User: The target is an IPExxxVDY family protein.

Target sequence: MIGKLKQRSIEKIYNKTIDKKVNKNHNLNKVQKVLILLDNESLENVMIANLVNVLSFKKESIDVLVYKEFLKKEDISPLFFTKKDIGLNASLKSDNLKNFVRNDYDLLINYIKTPNLYTNMITLLSKANLKAGFADIDDRLYDIVVADEGLNEAVLNKELKKYLTILNKI

Starting nanobody, numbered sequentially: QVQLVESGGGLVQAGGSLRLSCAASGSTLRKYAIGWYRQAPGKQRELVAAILLRATTFYADSVKGRFTLSRDNAKNTVYLQMNSLKPEDTAVYYCNVIGSSDYWGQGTQVTVSS

Backbone model:
């Protein structure tokens, strides 16, 4: 009952917020500060290496936020968040999550293949100037979508390089 | 598969204005990032302005403050409003989907006389 009420309240805020007009005029600032969203912490090093090699980002300029369905006792990382970190009316219960969401990233990349209301809500709330992700999840979240039936991260990064190069952001 | 047709070019005095149109058929423009490009004689084609899915816009420094992009999804059209035109804005103007490299229309000629 309580979890259903929380979910309903978050859905209401999501639907109210998602269709708001974005009035950003992005000048020619290069992408320097990046947030990536993962659902598996084992992908962290591989994704960072790929972003450094393919998009020429600096390793120290990439922040990682990992969604976990459940936290085990050995899961001690400030990079993890769960649905418990998001409360009624999409309130953020974690100071660390608040910091990631409110930080002025140049680019957010969402690699989560099985997204949910909570991961979509974090993507929506993020202050990142550009947001990129896979098509057909909720395209309204993103400035750049990449269609790939396999949801392949390498395909996403390759296509993202094309967009950022054309827009003179890298 | 979306098809794009440019229009609205012409001859104009320096300081004048033109409004270019990028009309789409075959699919809705709502899901595409659209760029306006220009190519002056003997020069490389360059991106002038772009409008992304959430209506986020980008402008080249040479046109910032003078050119304005907008999207009209009901008319399936992207507009480039060009104000305070200068002779160096003289070029053929093209619109295209960002990330597409295979198809370019005939473009629309803009000529700015001094």
């Amino acid at each position: 009952m309580i979890g259903k009420l929380k979910q309903r309240s978050i859905e209401k805020i999501y639907n109210k917020t998602i269709d708001k007009k974005v009035n950003k005029n992005h000048n020619l600032n290069k992408v320097q500060k990046v947030l990536i969203l993962l659902d598996n912490e084992s992908l962290e090093n591989v994704m960072i290496a790929n972003l450094v090699n393919v998009l020429s980002f600096k390793k120290e300029s990439i922040d990682v936020l990992v969604y976990k369905e459940f936290l085990k006792k050995e899961d001690i990382s400030p990079l993890f968040f769960t649905k418990k970190d998001i409360g009624l009316n999409a309130s953020l219960k974690s100071d660390n999550l608040k910091n990631f969401v409110r930080n002025d990233y140049d680019l957010l990349i969402n690699y989560i293949k099985t997204p949910n209301l909570y991961t979509n809500m974090i993507t929506l709330l993020s202050k990142a100037n550009l947001k990129a992700g896979f098509a057909d999840i909720d395209d309204r979240l993103y400035d750049i979508v990449v269609a790939d039936e396999g949801l392949n991260e390498a395909v996403l990064n390759k296509e993202l390089k094309k967009y950022l190069t054309i827009l003179n952001k890298i | 598969q979306v098809q794009l047709v440019e229009s609205g070019g012409g001859l104009v005095q320096a300081g004048g204005s033109l409004r270019l149109s990028c009309a789409a058929s075959g699919s809705t423009l709502r899901k595409y990032a659209i760029g306006w490009y220009r190519q002056a004689p003997g020069k490389q084609r360059e991106l002038v302005a772009a409008i992304l899915l959430r209506a986020t816009t980008f402008y080249a420094d040479s046109v910032k403050g003078r050119f304005t992009l907008s999207r009209d999804n009901a008319k399936n059209t992207v507009y480039l409003q060009m104000n305070s035109l200068k002779p160096e804005d003289t070029a053929v103007y093209y619109c295209n989907v960002i990330g597409s490299s295979d198809y370019w229309g005939q473009g629309t000629q803009v000529t700015v006389s001094s």

Model: All structures and binding changes here are computed, reflecting how a model rates each variant's predicted interface rather than any measurement.

User: What does R54N/Y59F do in the nanobody's CDR2?

Model: It is predicted to be severely damaging. Arg54 starts against target Tyr142 and forms a salt bridge with Asp143, while Tyr59 rests on target Asn25. Asparagine cannot form that bridge, but the variant has no reliable placement and neither mutation can be singled out.

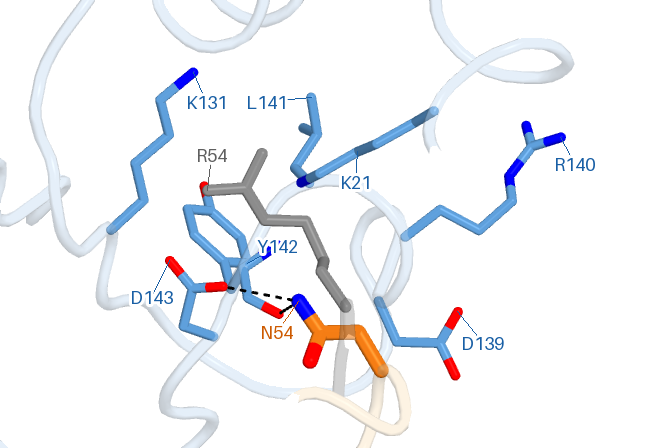
R54N near target Tyr142 and Asp143, with the old side chain gray, the new one orange and target residues blue. Dashes in these pictures mark polar contacts in a single prediction; the description keeps to bonds found in a majority of the models.

User: And F58T, in the same loop?

Model: The modelled interface improves, making this the current lead. Phe58 lies against target Leu130, Leu167 and Lys169, whereas Thr58 hydrogen-bonds to Lys169. A small polar group seems to suit this spot beside a lysine better than an aromatic ring.

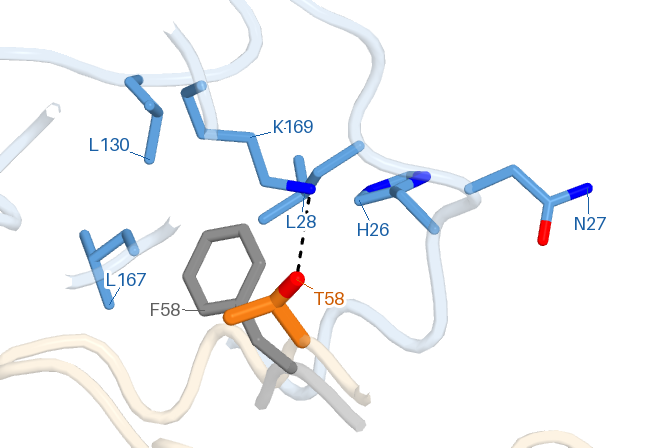
F58T with target Leu130, Leu167 and Lys169.

User: What about R54Y on that lead?

Model: The modelled interface deteriorates sharply. In the lead, Arg54 contacts target Leu141, Tyr142 and Asp143, despite the like charge of nearby Lys131. Tyrosine yields no trustworthy pose, perhaps because its rigid, uncharged ring cannot replace a flexible cation beside Asp143.

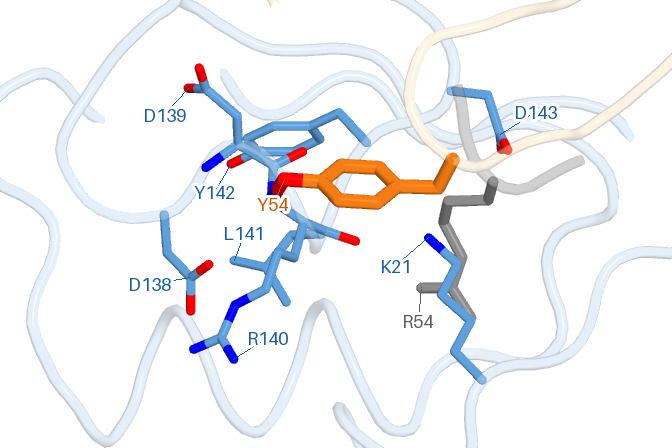
R54Y with target Leu141, Tyr142 and Asp143.

User: How does a small side chain fare there, R54S?

Model: It is predicted to be strongly deleterious, and the binding arrangement becomes uncertain. Serine has neither arginine's charge nor its reach across target Leu141 to Asp143, so relieving any repulsion from Lys131 apparently does not compensate.

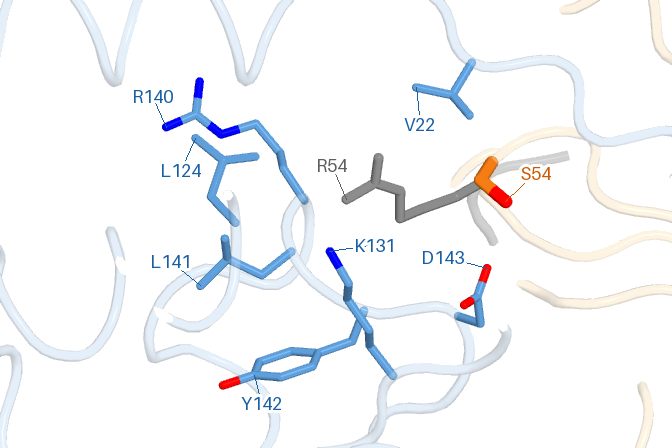
R54S laid onto the earlier design's pose, near target Lys131, Tyr142 and Asp143.

User: What happens with I98K in CDR3?

Model: Heavy damage is predicted. Ile98 nestles against Tyr163 and Ile166 on a target helix, and with lysine the model cannot settle on a complex. A charge is probably unwelcome on this hydrophobic patch, especially near target Lys162.

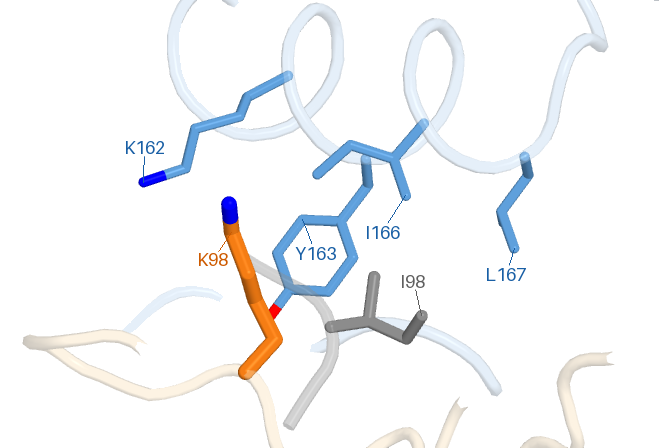
I98K laid onto the earlier design's pose, with target Lys162, Tyr163 and Ile166.

User: And R54K/G99S?

Model: The modelled interface deteriorates greatly. Lys54 keeps target Tyr142 and Asp143 but loses Leu141 and sits near the like-charged Lys24. In CDR3, Gly99's backbone hydrogen bond to target Lys162 disappears, and Ser99 only grazes Glu159 and Tyr163. Binder Thr58 gains contact with target Leu167, evidently not enough to offset the pair.

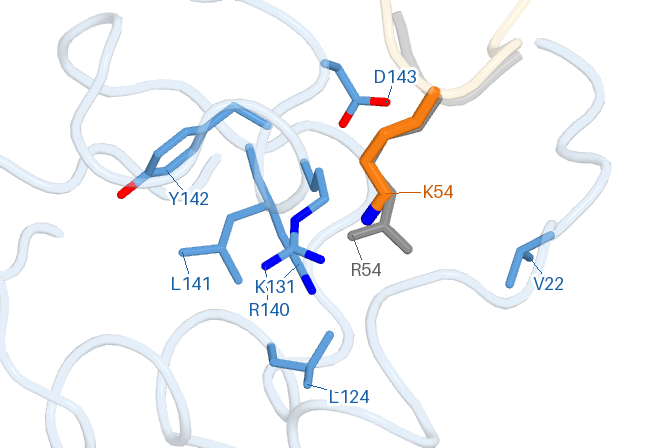
R54K with target Leu141, Tyr142 and Asp143.

User: How about R54N/I98V?

Model: This pair is predicted to be very damaging, with no dependable pose. It removes Arg54's charge beside target Asp143 and shortens the side chain meeting target Tyr163 and Ile166. Given the other position 54 variants, losing arginine could suffice, so valine's own effect is unknown.

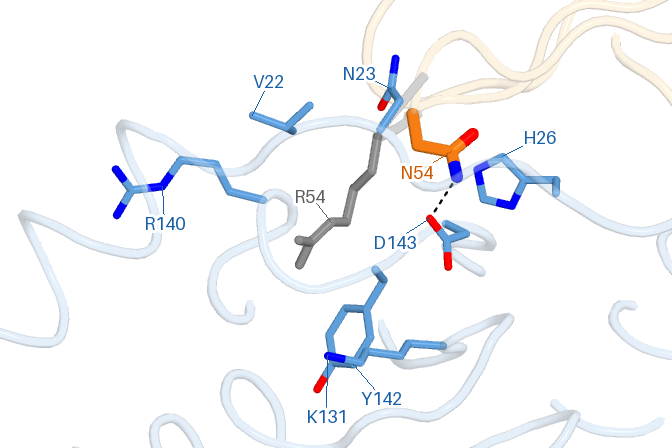
R54N with target Lys131, Tyr142 and Asp143.

User: What does L53F/T58H do?

Model: The prediction is strongly deleterious. In CDR2, Leu53 pairs its backbone with target Asp143 and leans on Asp143 and Val145, while Thr58 bonds to target Lys169. Either new ring might crowd its site, but without a credible complex their effects cannot be separated.

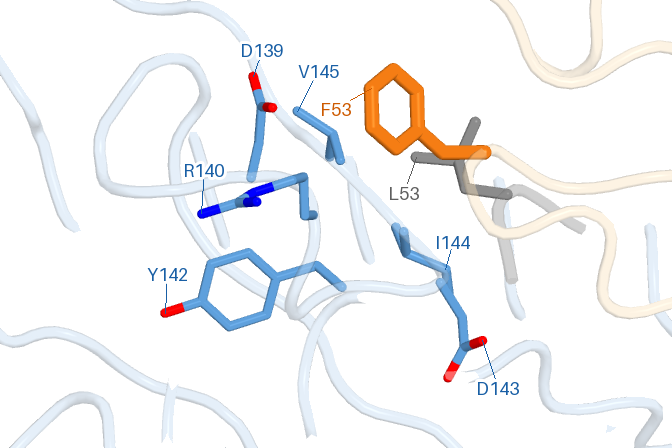
L53F with target Asp143, Ile144 and Val145.

User: And R54K alone?

Model: It is predicted to be deleterious, though less so than with G99S, suggesting that Ser99 adds its own cost. Lys54 meets the same target residues as arginine, Leu141, Tyr142 and Asp143, with Lys131 still close. The contacts therefore don't explain the decline, although arginine's broad guanidinium group may fit better.

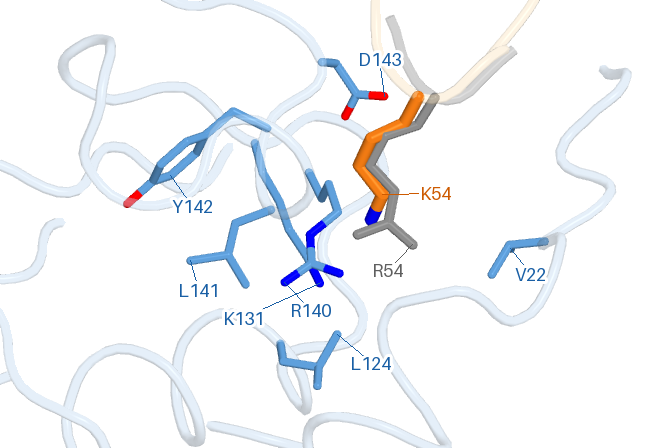
R54K with target Lys131, Leu141, Tyr142 and Asp143.

User: What about T57S in CDR2?

Model: The modelled interface deteriorates. Thr57's hydrogen bond to target Asn25 gives way to a backbone pairing with His26, and binder Lys31 gains salt bridges to target Asp136 and Asp139. These exchanges offer no clear reason for the loss, and show that added contacts need not help.

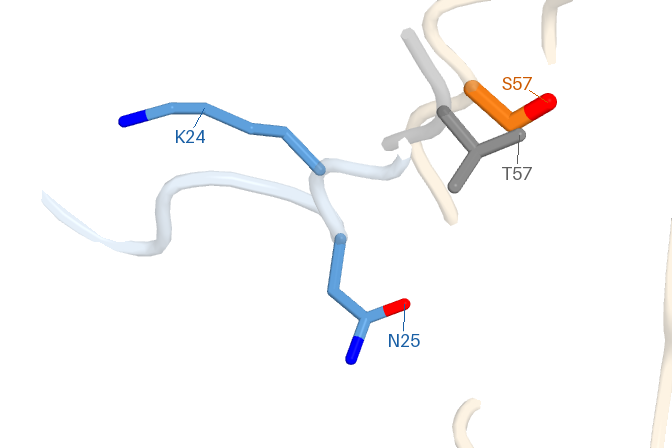
T57S beside target Lys24 and Asn25.

User: And its neighbor, T56I?

Model: Severe damage is predicted, and the nanobody's position becomes unclear. Thr56 touches target Lys24 and hydrogen-bonds to Asp143. Isoleucine keeps the branched shape but lacks the hydroxyl, which probably leaves that carboxylate short of a partner.

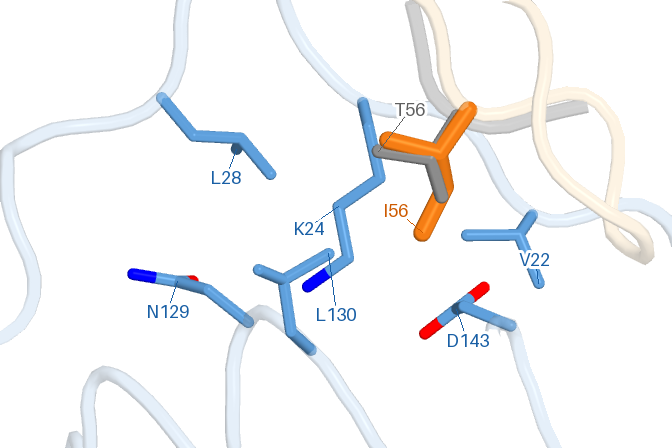
T56I with target Lys24, Leu28 and Asp143.

User: How does L29V/S101E fare?

Model: It is predicted to be beneficial and becomes the current lead, retaining Thr58. Position 29 in CDR1 makes no consistent target contact before or after. In CDR3, Ser101 makes none either, and Glu101 merely brushes target Ile166. So little contact cannot account for the gain or assign it to either mutation.

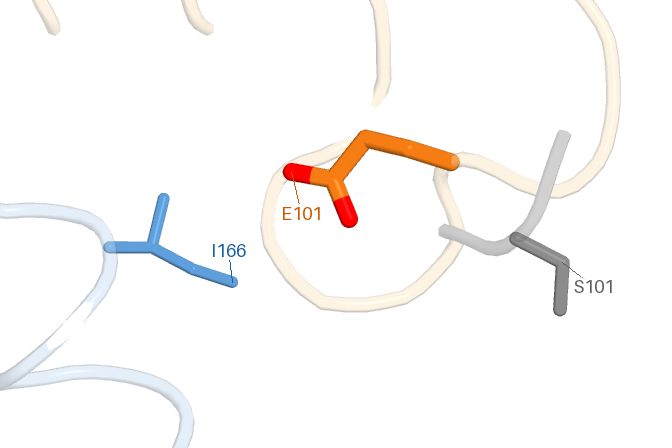
S101E near target Ile166, with the old binder laid onto the new pose.

User: What about A55Y/Y59N in CDR2?

Model: The modelled interface deteriorates markedly. Ala55 only skims target Val22 and Lys24, whereas Tyr55 lies against Lys21. Tyr59's backbone hydrogen bond to target Asn27 is lost, leaving Asn59 in faint contact with His26 and Asn27, and binder Thr58 stops packing against target Lys169. Either mutation could be unsettling the loop.

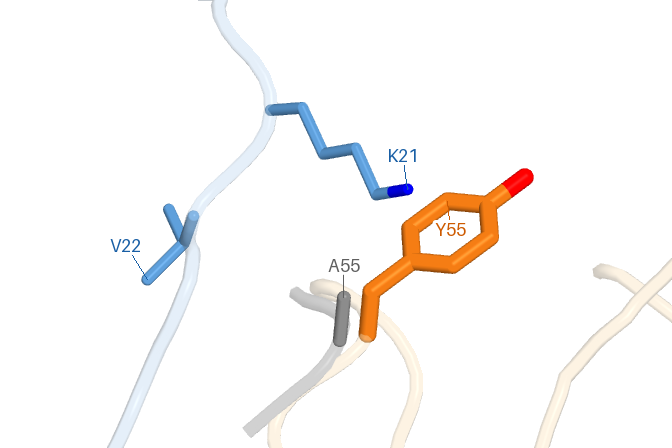
A55Y beside target Lys21 and Val22.

User: And L53E?

Model: It is predicted to be highly damaging, leaving no convincing pose. Leu53 normally covers target Val145 and pairs its backbone with Asp143. Glutamate would put a negative charge beside both a hydrophobic side chain and another carboxylate, a likely mismatch.

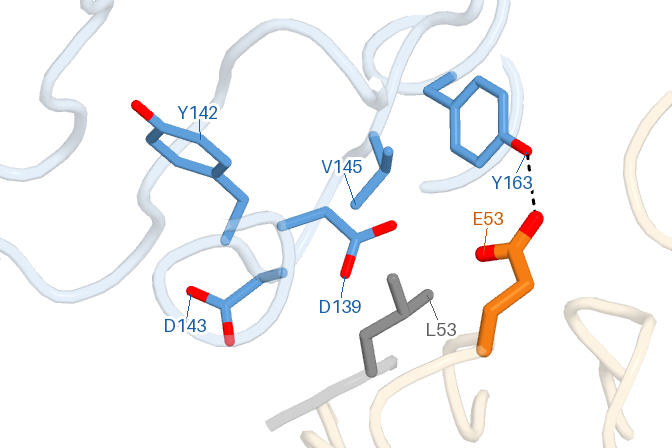
L53E with target Asp143 and Val145.

User: What does L52M do, next door?

Model: A large deterioration is predicted. Both Leu52 and Met52 contact target Asp143 and Leu167, so the partners give no explanation. Leucine's branched shape may fill this space better than the more flexible methionine.

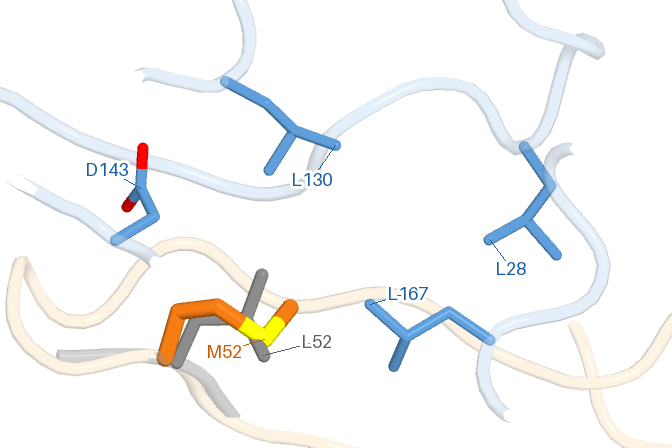
L52M with target Asp143 and Leu167.

User: How about A33I/A55D?

Model: This is predicted to be strongly advantageous, and both mutations join the current lead. In CDR1, Ala33 has no regular target contact, but Ile33 reaches target Ile144 and Tyr163, plausibly filling a hydrophobic gap. Binder Leu53 also gains target Ile144. Asp55 trades light contact with target Val22 and Lys24 for a glancing one with Lys21, and binder Thr57 loses a hydrogen bond to Lys24's backbone.

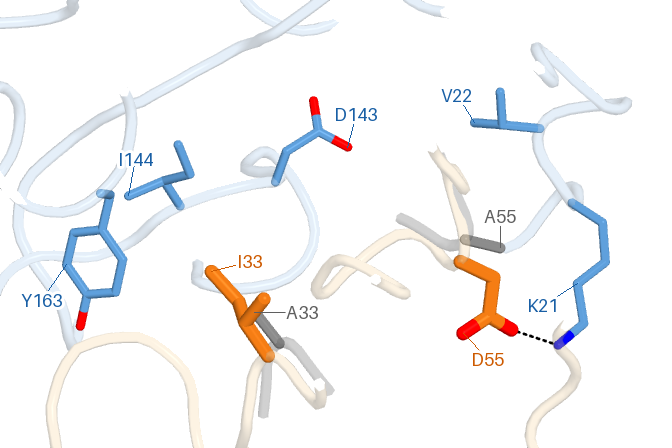
A33I/A55D with target Lys21, Ile144 and Tyr163.

User: What happens with I33A, keeping Asp55?

Model: The reversion is predicted to be deleterious, so Ile33 stays. Alanine gives up target Ile144 and Tyr163, binder Leu53 loses Ile144 too, and binder Arg54 ends up near the like-charged target Lys24. This supports a contribution from Ile33 itself, while Asp55's share remains unsettled.

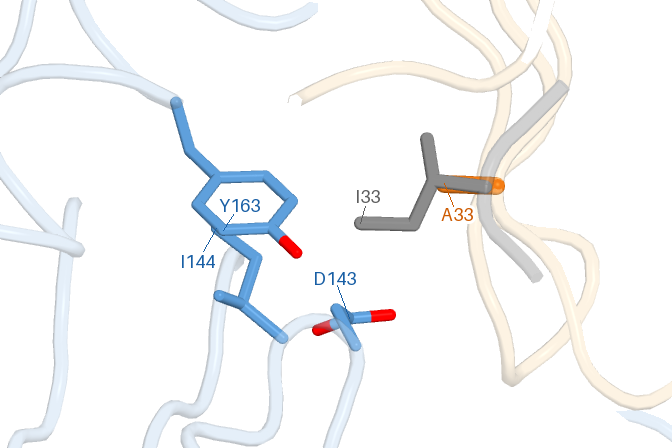
I33A with target Ile144 and Tyr163.

User: Which design is best overall, and what does this target want?

Model: The best carries L29V/A33I/A55D/F58T/S101E. Its modelled interface is confidently placed and greatly improved over the start.

Final sequence: QVQLVESGGGLVQAGGSLRLSCAASGSTVRKYIIGWYRQAPGKQRELVAAILLRDTTTYADSVKGRFTLSRDNAKNTVYLQMNSLKPEDTAVYYCNVIGSEDYWGQGTQVTVSS

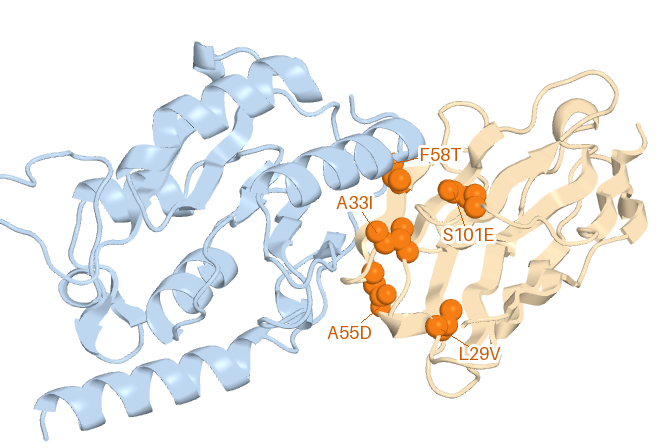
The whole final complex, with the target pale blue, the binder pale orange and side chains that differ from the start as orange spheres.

The predictions favor a CDR2 fitted closely around target Asp143. Binder Leu53 pairs with its backbone, Thr56 offers it a hydrogen bond, and Arg54 forms a salt bridge with it in the final model. Even lysine is a poorer choice at position 54.

They also favor branched hydrophobic side chains on the target's neighboring strand and helix: Ile33 against Ile144 and Tyr163, Leu52 against Ile144 and Leu167, Leu53 against Ile144 and Val145, and Ile98 against Tyr163 and Ile166. At the margins, small polar Thr58 suits target Lys169, and Thr57 is preferred to serine. Binder Tyr59 and Gly99 make backbone bonds to target Asn27 and Lys162 and seem worth keeping, although each changes only alongside another mutation.

The predictions argue against replacing Arg54, placing glutamate at 53 or lysine at 98, removing Thr56's hydroxyl, swapping Leu52 for methionine, or shrinking Ile33 to alanine.